User: The target is a putative ubiquitin from flowering plants (Mesangiospermae): MMLIFIKTMESKVIPLRVKSSDTIDSVKEKIFDKEKYQVNDQRLIFSGKQLDDCQTIANYNIQEKSTIHLILRTIGD

The starting binder is a nanobody: QVQLVESGGGLVQAGGSLRLSCAASGYTDSIFRMGWFRQAPGKEREGVAAMFLHDGGPLYADSVKGRFTISRDKGKNTVYLQMDSLKPEDTATYYCAALVLTDEDQISYQWGQGTQVTVSS

Computed backbone of the complex, before any changes:
Amino acid sequence: MMLIFIKTMESKVIPLRVKSSDTIDSVKEKIFDKEKYQVNDQRLIFSGKQLDDCQTIANYNIQEKSTIHLILRTIGD
Amino acid sequence: QVQLVESGGGLVQAGGSLRLSCAASGYTDSIFRMGWFRQAPGKEREGVAAMFLHDGGPLYADSVKGRFTISRDKGKNTVYLQMDSLKPEDTATYYCAALVLTDEDQISYQWGQGTQVTVSS
């Protein structure tokens, strides 16, 4: 388990425990469990790349204490 | 830095059409979403249409669904807003907006200067 940070456009920081083998869609489910943002509305950004649901944390070389940006798919954002 | 230039605004009769363009320049690899907002006098700025540049279909405000279409040039950082069946209520300044990752590792909007759309009855 490693600690990562999910940062929203409003600069809210959400700490999250993940495994390097976790898929991006499973990370989105963890975010939904904590914050109730719908999974289908979530877009995650790391190192200038939008993260693909089927890939893993390890595939993107995301490490301990990395910050991942969260953008919501809504018209007002 | 990203710079946005809108064009295509003007005066049109109700029921008419206009096509807005927004060209992005600068560090455009940092753009994740482009779209259009509008602001009428005395009203709050509201989102009109948007698209994510990497996935998903377009998003529209309910008030413009079926009348407005957002699109982009393939492989380019230019987006368009085709506005059909225009109504006097569509009268506003239309702003292009790009959601970007800044040098300080923050996600924020960059805004164009706006283009006026006036729909006469």
């Amino acid at each position: 388990m490693m600690l990562i940070f999910i940062k929203t456009m409003e600069s809210k920081v959400i700490p999250l425990r993940v495994k390097s083998s976790d898929t991006i869609d499973s990370v989105k489910e963890k975010i939904f469990d904590k914050e109730k943002y719908q999974v289908n509305d979530q877009r995650l950004i790391f190192s200038g790349k939008q993260l693909d649901d089927c890939q893993t944390i390890a595939n993107y070389n995301i490490q301990e204490k990395s910050t991942i940006h969260l953008i919501l798919r809504t018209i007002g954002d | 830095q990203v710079q946005l230039v809108e064009s295509g605004g003007g005066l049109v009769q109700a029921g008419g059409s206009l096509r807005l363009s927004c060209a992005a320049s600068g560090y455009t690899d940092s753009i994740f979403r482009m779209g259009w907002f509008r602001q009428a006098p005395g009203k709050e700025r509201e989102g009109v249409a948007a698209m994510f540049l990497h996935d998903g279909g377009p998003l529209y405000a309910d008030s413009v669904k079926g009348r407005f279409t957002i699109s982009r040039d393939k492989g380019k950082n230019t987006v368009y807003l085709q506005m059909d069946s225009l109504k006097p209520e569509d009268t506003a300044t239309y702003y292009c907006a790009a959601l970007v990752l800044t040098d300080e590792d923050q996600i924020s909007y960059q805004w164009g200067q706006g283009t006026q759309v006036t729909v006469s009855s």

Where do they meet?

Model: All structures and binding effects here are computed, not measured. Numbering runs sequentially along each chain, without an antibody scheme. The binder's three loops, CDR1 to CDR3, cover the target's strand residues Ile45, His69 and Ile71 and nearby Met9, bordered by Lys7, Arg43, Gln50 and the tail around Arg73. Each mutant is built on and compared with the reference, the best design so far, initially the starting nanobody.

User: What happens with phenylalanine 32 to glutamine, arginine 33 to glutamine and aspartate 105 to arginine?

Model: In CDR1, Phe32 rests on target Ile45 and Gly48, and Arg33 hydrogen-bonds to the backbone of target Thr74 and Ile75. CDR3's Asp105 hydrogen-bonds to target His69. Predicted binding is much weaker. No reliable pose emerges, so the loss cannot be traced to one edit.

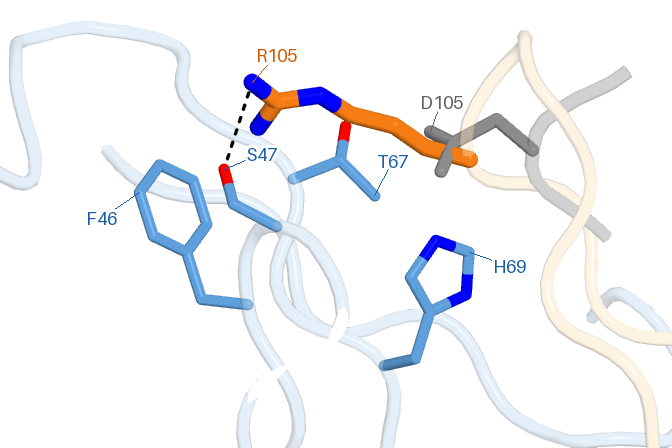
Aspartate 105 to arginine near target Ser47 and His69, with the old side chain gray, the new one orange and target residues blue. Throughout, dashed lines are the polar contacts of just the one model drawn; a bond that most other predictions lack is treated as absent in the text.

User: And phenylalanine 52 to tryptophan with proline 58 to threonine?

Model: Both sit in CDR2, where Phe52 lies against target Arg43, Ile71 and Arg73, and Pro58 grazes that last arginine. The pair is predicted to be severely damaging. Its placement is uncertain, leaving no contacts to explain why.

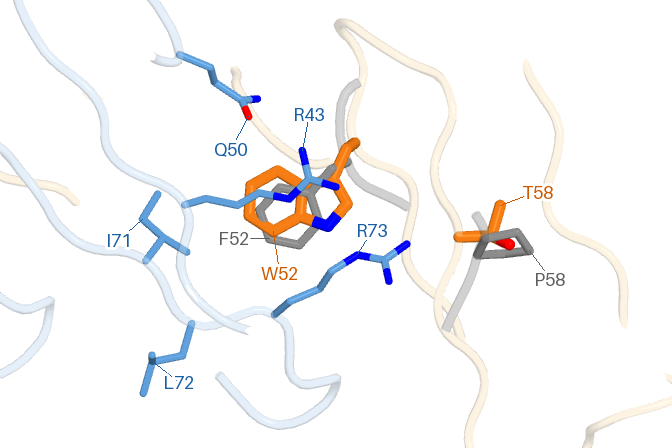
Phenylalanine 52 to tryptophan and proline 58 to threonine, with target Arg43, Ile71 and Arg73.

User: What about phenylalanine 32 to leucine, proline 58 to isoleucine and tyrosine 109 to proline?

Model: Phe32 covers target Ile45, Pro58 skims target Arg73, and CDR3's Tyr109 leans on target Met9. This mutant is expected to be a far weaker binder, with no dependable pose. Losing aromatic surface may matter, and proline could distort CDR3.

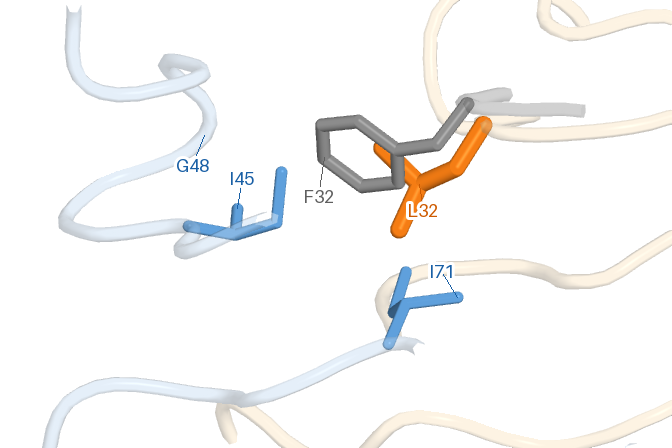
Phenylalanine 32 to leucine beside target Ile45, Gly48 and Ile71.

User: Phenylalanine 32 to glycine, leucine 99 to phenylalanine and isoleucine 107 to leucine?

Model: Phe32 meets target Ile45. In CDR3, Leu99 and Ile107 both touch target Met9 and Ile71, and Ile107 also reaches target His69. Predicted binding drops sharply, and the complex is unresolved. Glycine removes a whole side chain while the other edits reshape close packing, so the hydrophobic fit may suffer.

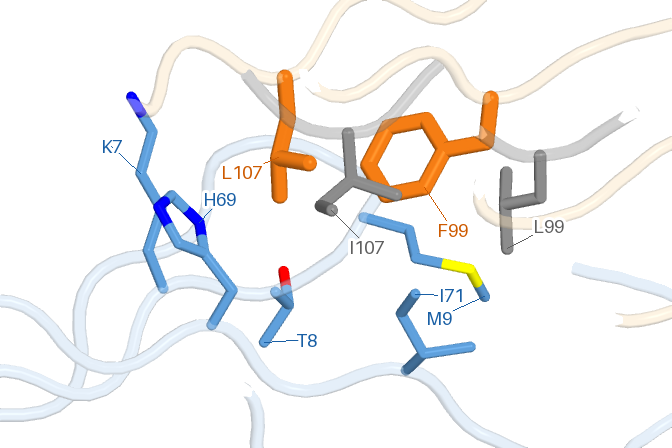
Isoleucine 107 to leucine and leucine 99 to phenylalanine, with target Met9, His69 and Ile71.

User: How about proline 58 to tryptophan, aspartate 105 to serine and tyrosine 109 to valine?

Model: The original residues brush target Arg73, bond to target His69 and contact target Met9, respectively. The combination is predicted to be highly damaging, with no trustworthy pose. The shorter CDR3 side chains might fall short of their partners.

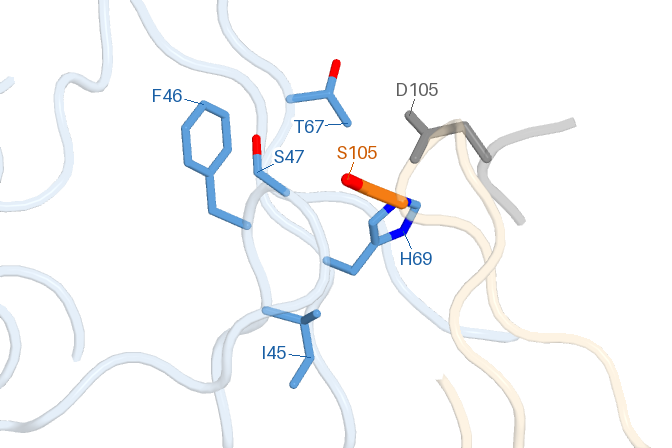
Aspartate 105 to serine, overlaid on the reference pose near target Ser47 and His69.

User: Take phenylalanine 32 to tryptophan, aspartate 55 to isoleucine and isoleucine 107 to asparagine. What follows?

Model: Phe32 and Ile107 lie on the target's hydrophobic patch, while CDR2's Asp55 forms a salt bridge with target Arg43 and a hydrogen bond with target Gln50. A much weaker binder is expected. The pose is uncertain, but putting a greasy residue among polar partners, and a polar one among greasy partners, is plausibly costly.

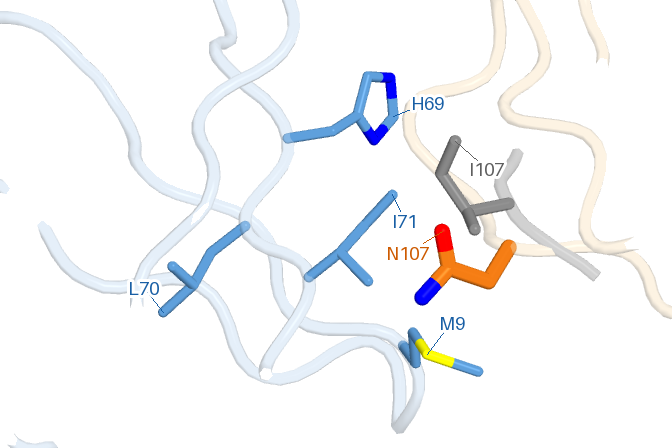
Isoleucine 107 to asparagine, overlaid on the reference pose with target Met9, His69 and Ile71.

User: Alanine 50 to leucine, leucine 59 to phenylalanine and leucine 99 to isoleucine?

Model: In CDR2, Ala50 just reaches target Ile75 and Leu59 lies along target Arg73 and Thr74. Leu99 touches target Met9 and Ile71. Predicted binding is far weaker, without a convincing pose. The larger CDR2 side chains may crowd the target's tail.

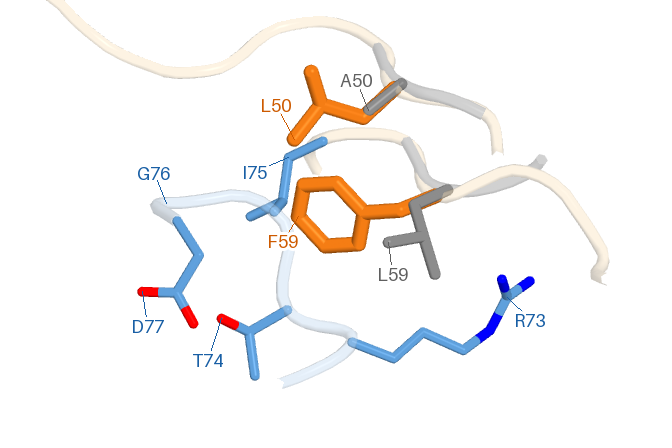
Leucine 59 to phenylalanine and alanine 50 to leucine, overlaid on the reference pose beside target Arg73 to Asp77.

User: What of arginine 33 to asparagine, leucine 99 to alanine and aspartate 105 to arginine?

Model: Arg33 holds the target's tail backbone, Leu99 meets target Met9 and Ile71, and Asp105 bonds to target His69. These edits are predicted to be very damaging, and the binder finds no clear position. Alanine could leave a gap, while arginine reverses the charge beside the histidine.

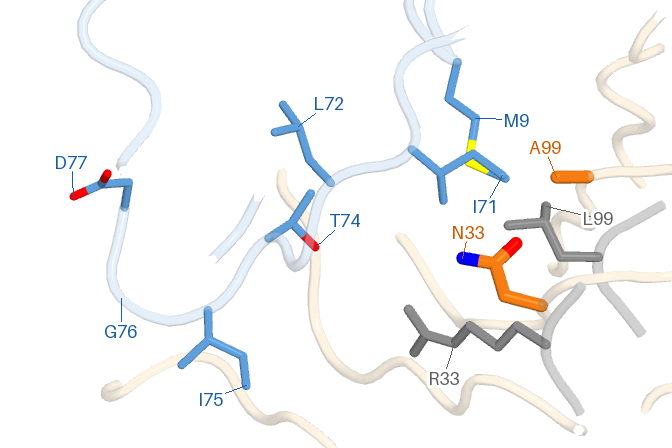
Arginine 33 to asparagine and leucine 99 to alanine, with target Met9, Ile71, Thr74 and Ile75.

User: Arginine 33 to alanine with leucine 59 to serine?

Model: Both original residues engage the target's tail, Arg33 by hydrogen bonds and Leu59 by packing. The mutant is expected to be a much weaker binder. No pose is dependable, though such small replacements probably leave the tail poorly supported.

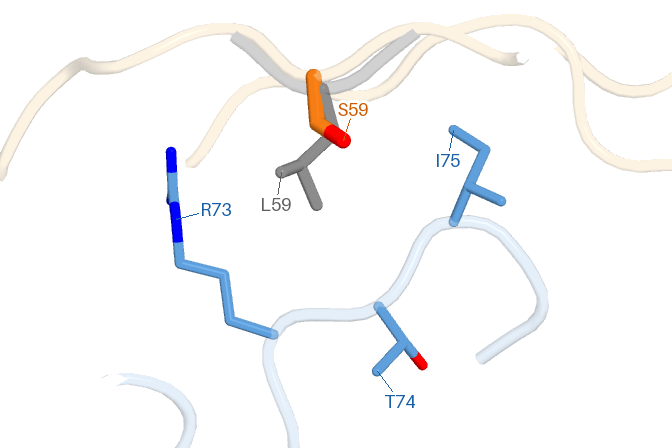
Leucine 59 to serine, overlaid on the reference pose by target Arg73, Thr74 and Ile75.

User: And phenylalanine 32 to leucine, arginine 33 to leucine and leucine 101 to tyrosine?

Model: Phe32 sits on target Ile45, Arg33 bonds to the target's tail, and CDR3's Leu101 lightly touches target Gly48 and His69. Predicted binding weakens greatly. With the arrangement unresolved, no contacts account for it.

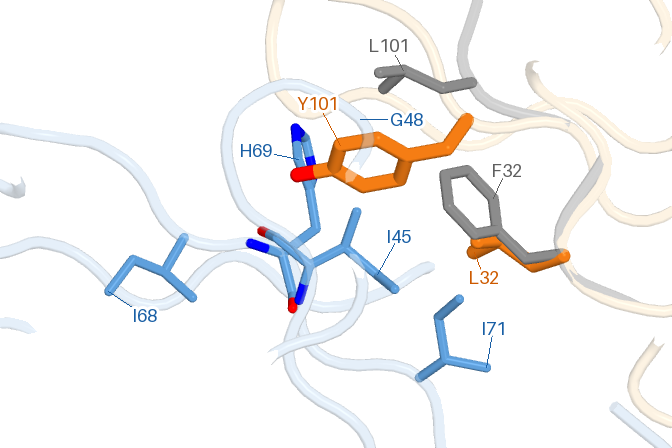
Phenylalanine 32 to leucine and leucine 101 to tyrosine, overlaid on the reference pose near target Ile45, Gly48 and His69.

User: What about phenylalanine 32 to glutamate with glycine 57 to alanine?

Model: Phe32 covers target Ile45 and Gly48, and CDR2's Gly57 bonds through its backbone to target Arg73. The pair is predicted to be strongly damaging and yields no reliable pose. Burying a charge against isoleucine is a likely penalty.

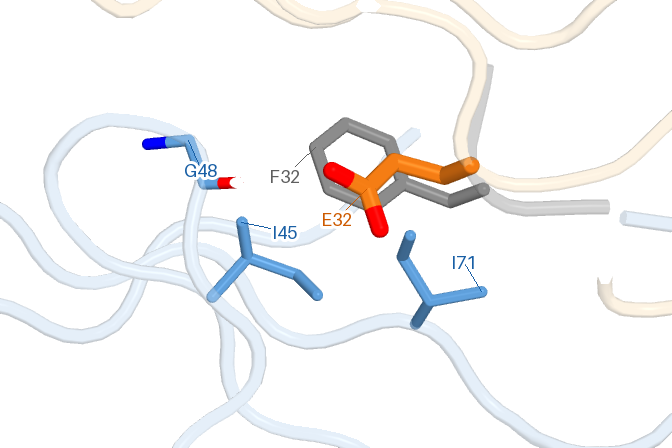
Phenylalanine 32 to glutamate, with target Ile45, Gly48 and Ile71.

User: Phenylalanine 52 to tryptophan, glycine 57 to aspartate and leucine 101 to asparagine?

Model: Phe52 contacts target Arg43, Ile71 and Arg73, Gly57's backbone bonds to target Arg73, and Leu101 skims target Gly48 and His69. Predicted binding is much stronger, and this mutant becomes the reference.

Asp57 forms salt bridges with both target arginines, and Trp52 rests on target Arg43 and Ile71. Asn101 lies against target Ile45 and Gly48, hydrogen-bonding to the glycine's backbone. An acid between two positive charges is a plausible source of the gain, though no edit is isolated. Trp52 also appears in an earlier, weaker mutant, so its company seems to matter.

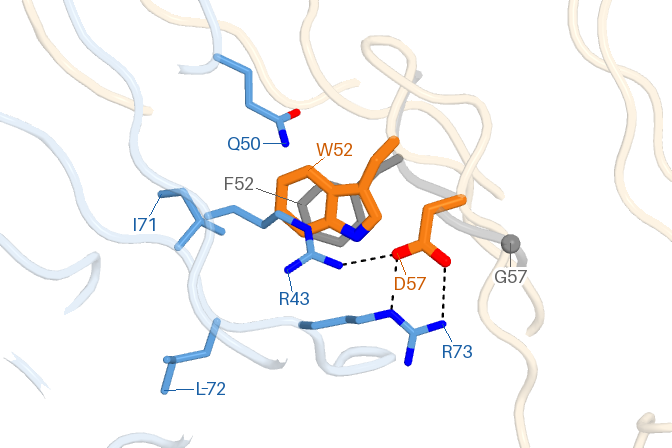
Phenylalanine 52 to tryptophan and glycine 57 to aspartate, with target Arg43, Ile71 and Arg73.

User: From there, phenylalanine 32 to glutamine and isoleucine 107 to threonine?

Model: Phe32 now touches target Ile45 and Ile71, and Ile107 meets target Met9, His69 and Ile71. A far weaker binder is expected, with no settled pose. Both replacements are polar, which probably suits this oily surface poorly.

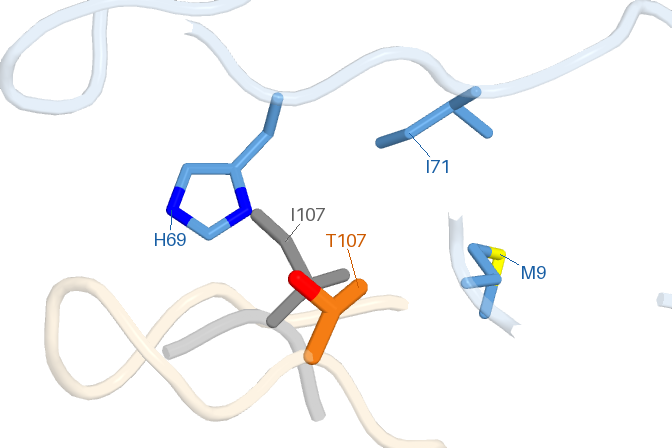
Isoleucine 107 to threonine beside target Met9, His69 and Ile71.

User: Aspartate 57 to glutamate with aspartate 105 to arginine?

Model: Asp57 pairs with target Arg43 and Arg73, and Asp105 lies against target His69 and bonds to it. The edits are predicted to be severely damaging, leaving the pose uncertain. Glutamate keeps the charge but may overreach. Arg105 accompanies a large loss each time it appears, though never as the only edit.

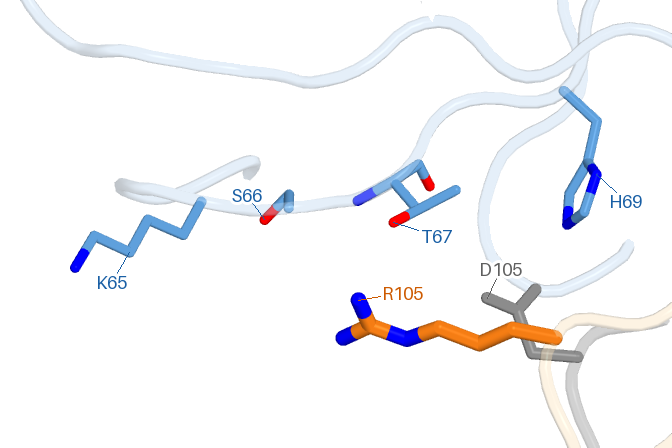
Aspartate 105 to arginine near target Lys65, Thr67 and His69.

User: How about histidine 54 to arginine, proline 58 to threonine and leucine 99 to isoleucine?

Model: CDR2's His54 touches target Gln50 and hydrogen-bonds to target Asp52. Pro58's backbone bonds to target Arg73, and Leu99 now only grazes target Met9 and Ile71. The set is predicted to be advantageous and becomes the reference.

Arg54 forms a salt bridge with target Asp52 and bonds to the backbone of target Gln50. Thr58 keeps the backbone bond, and Ile99 sits more fully on target Met9 and Ile71. Charge pairing and closer packing may outweigh the hydrogen bonds that binder Asn101 and Asp105 lose. Thr58 and Ile99 each occur in earlier weaker mutants, so neither guarantees a gain.

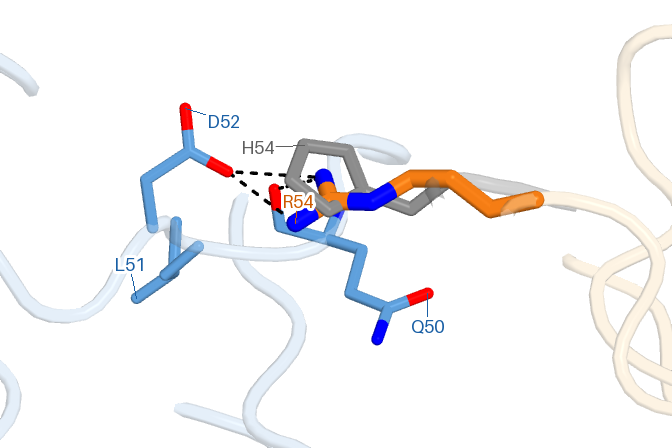
Histidine 54 to arginine, with target Gln50, Leu51 and Asp52.

User: Arginine 33 to glutamate and isoleucine 107 to valine?

Model: Arg33 bonds to the backbone of target Thr74, and Ile107 contacts target Met9, His69 and Ile71. This mutant is expected to be a stronger binder and takes over as the reference.

Glu33 forms a salt bridge with target Arg43, while Val107 keeps the same partners. Binder Trp52 gains packing against target Ile45 and a hydrogen bond to target Gln50, and the binder's framework Gly47 pairs backbones with target Gly76. An acid probably suits this arginine-rich area better than another positive charge, although valine may contribute.

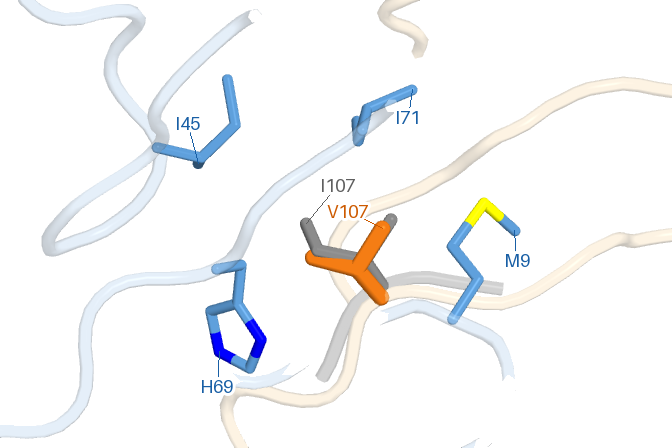
Isoleucine 107 to valine, with target Met9, Ile45, His69 and Ile71.

User: What about phenylalanine 32 to methionine, threonine 58 to serine and leucine 59 to lysine?

Model: Phe32 covers target Ile45, Gly48 and Ile71, Thr58's backbone bonds to target Arg73, and Leu59 lines target Arg73 to Ile75. Predicted binding is far weaker.

Met32 misses target Gly48, and Ser58 loses the backbone bond. Lys59 gains a salt bridge with target Asp41, but binder Glu33 loses its own, and framework Phe37 and Gly47 release target Gly76. The new charge pair apparently cannot repay those losses.

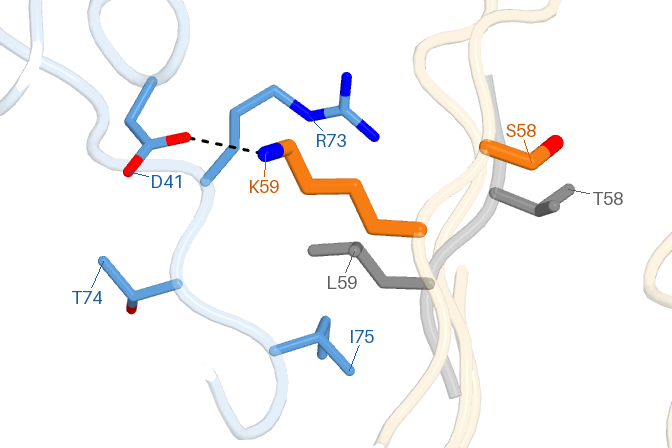
Leucine 59 to lysine and threonine 58 to serine, with target Asp41, Arg73 and Ile75.

User: Glutamate 33 to methionine with leucine 59 to isoleucine?

Model: Glu33 pairs with target Arg43, and Leu59 runs along the target's tail. The pair is predicted to be highly damaging. Met33 finds no lasting partner, while Ile59 keeps leucine's contacts. The binder also loses its hold on target Gly76 and Trp52's contact with target Ile45. The missing salt bridge is the likelier cause, though isoleucine's branching could shift the tail.

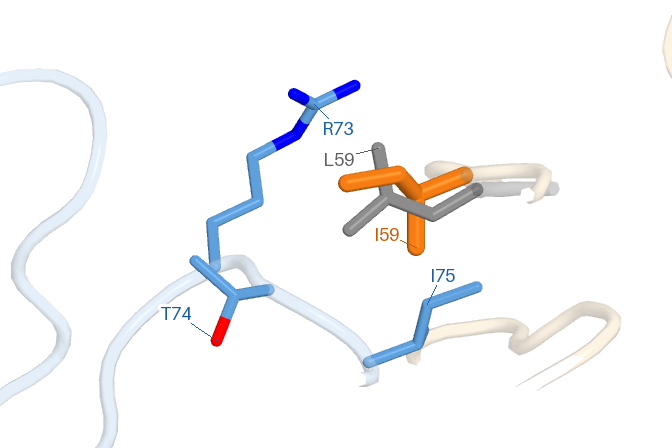
Leucine 59 to isoleucine beside target Arg73, Thr74 and Ile75.

User: And tryptophan 52 to phenylalanine with valine 107 to leucine?

Model: Trp52 spans target Arg43, Ile45, Gln50 and Ile71, hydrogen-bonding to the glutamine. Val107 touches target Met9, His69 and Ile71. A much weaker binder is expected.

Leu107 keeps those partners, but Phe52 loses both isoleucines and the hydrogen bond. Binder Glu33's salt bridge and the backbone bonds to target Gly48 and Gly76 also disappear. Tryptophan's larger ring and NH group seem to support this arrangement, though leucine may share responsibility.

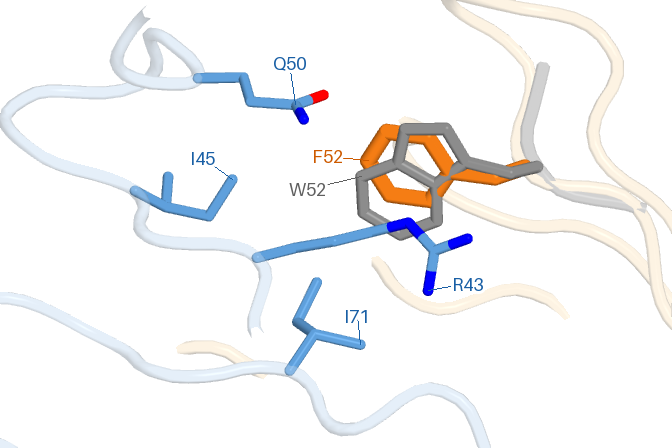
Tryptophan 52 to phenylalanine, with target Arg43, Ile45, Gln50 and Ile71.

User: Which design is best overall, and what does this target want?

Model: The best adds Glu33, Trp52, Arg54, Asp57, Thr58, Ile99, Asn101 and Val107 to the starting nanobody: QVQLVESGGGLVQAGGSLRLSCAASGYTDSIFEMGWFRQAPGKEREGVAAMWLRDGDTLYADSVKGRFTISRDKGKNTVYLQMDSLKPEDTATYYCAAIVNTDEDQVSYQWGQGTQVTVSS

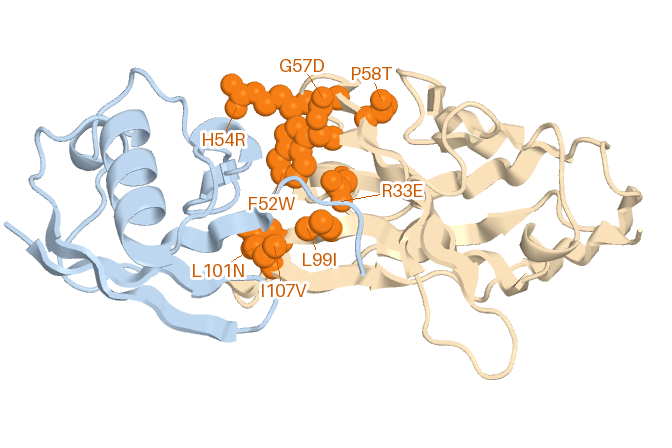
The whole final complex, with the target pale blue, the binder pale orange and side chains that differ from the start as orange spheres.

Its predicted binding is far stronger than the start's, and its interface is modelled with confidence. Because edits come in groups, individual roles remain inferences.

The predictions favor a hydrophobic center, with binder Phe32 and Trp52 over target Ile45 and Ile71, and compact, branched Ile99 and Val107 plus Tyr109 around target Met9. At the rim they favor complementary charges: acids at binder positions 33 and 57 for the target's Arg43 and Arg73, and arginine at 54 for target Asp52. Binder Thr58, Leu59, Phe37 and Gly47 hold the target's tail, while binder Asn101, Asp105 and Gln106 hydrogen-bond to target Gly48, His69 and Lys7, respectively.

They disfavor mutants that replace binder Phe32 or Leu59, make position 107 polar or put arginine at 105. Once the rim's salt bridges are in place, the predictions favor keeping Glu33, Asp57 and the neighboring Trp52 together.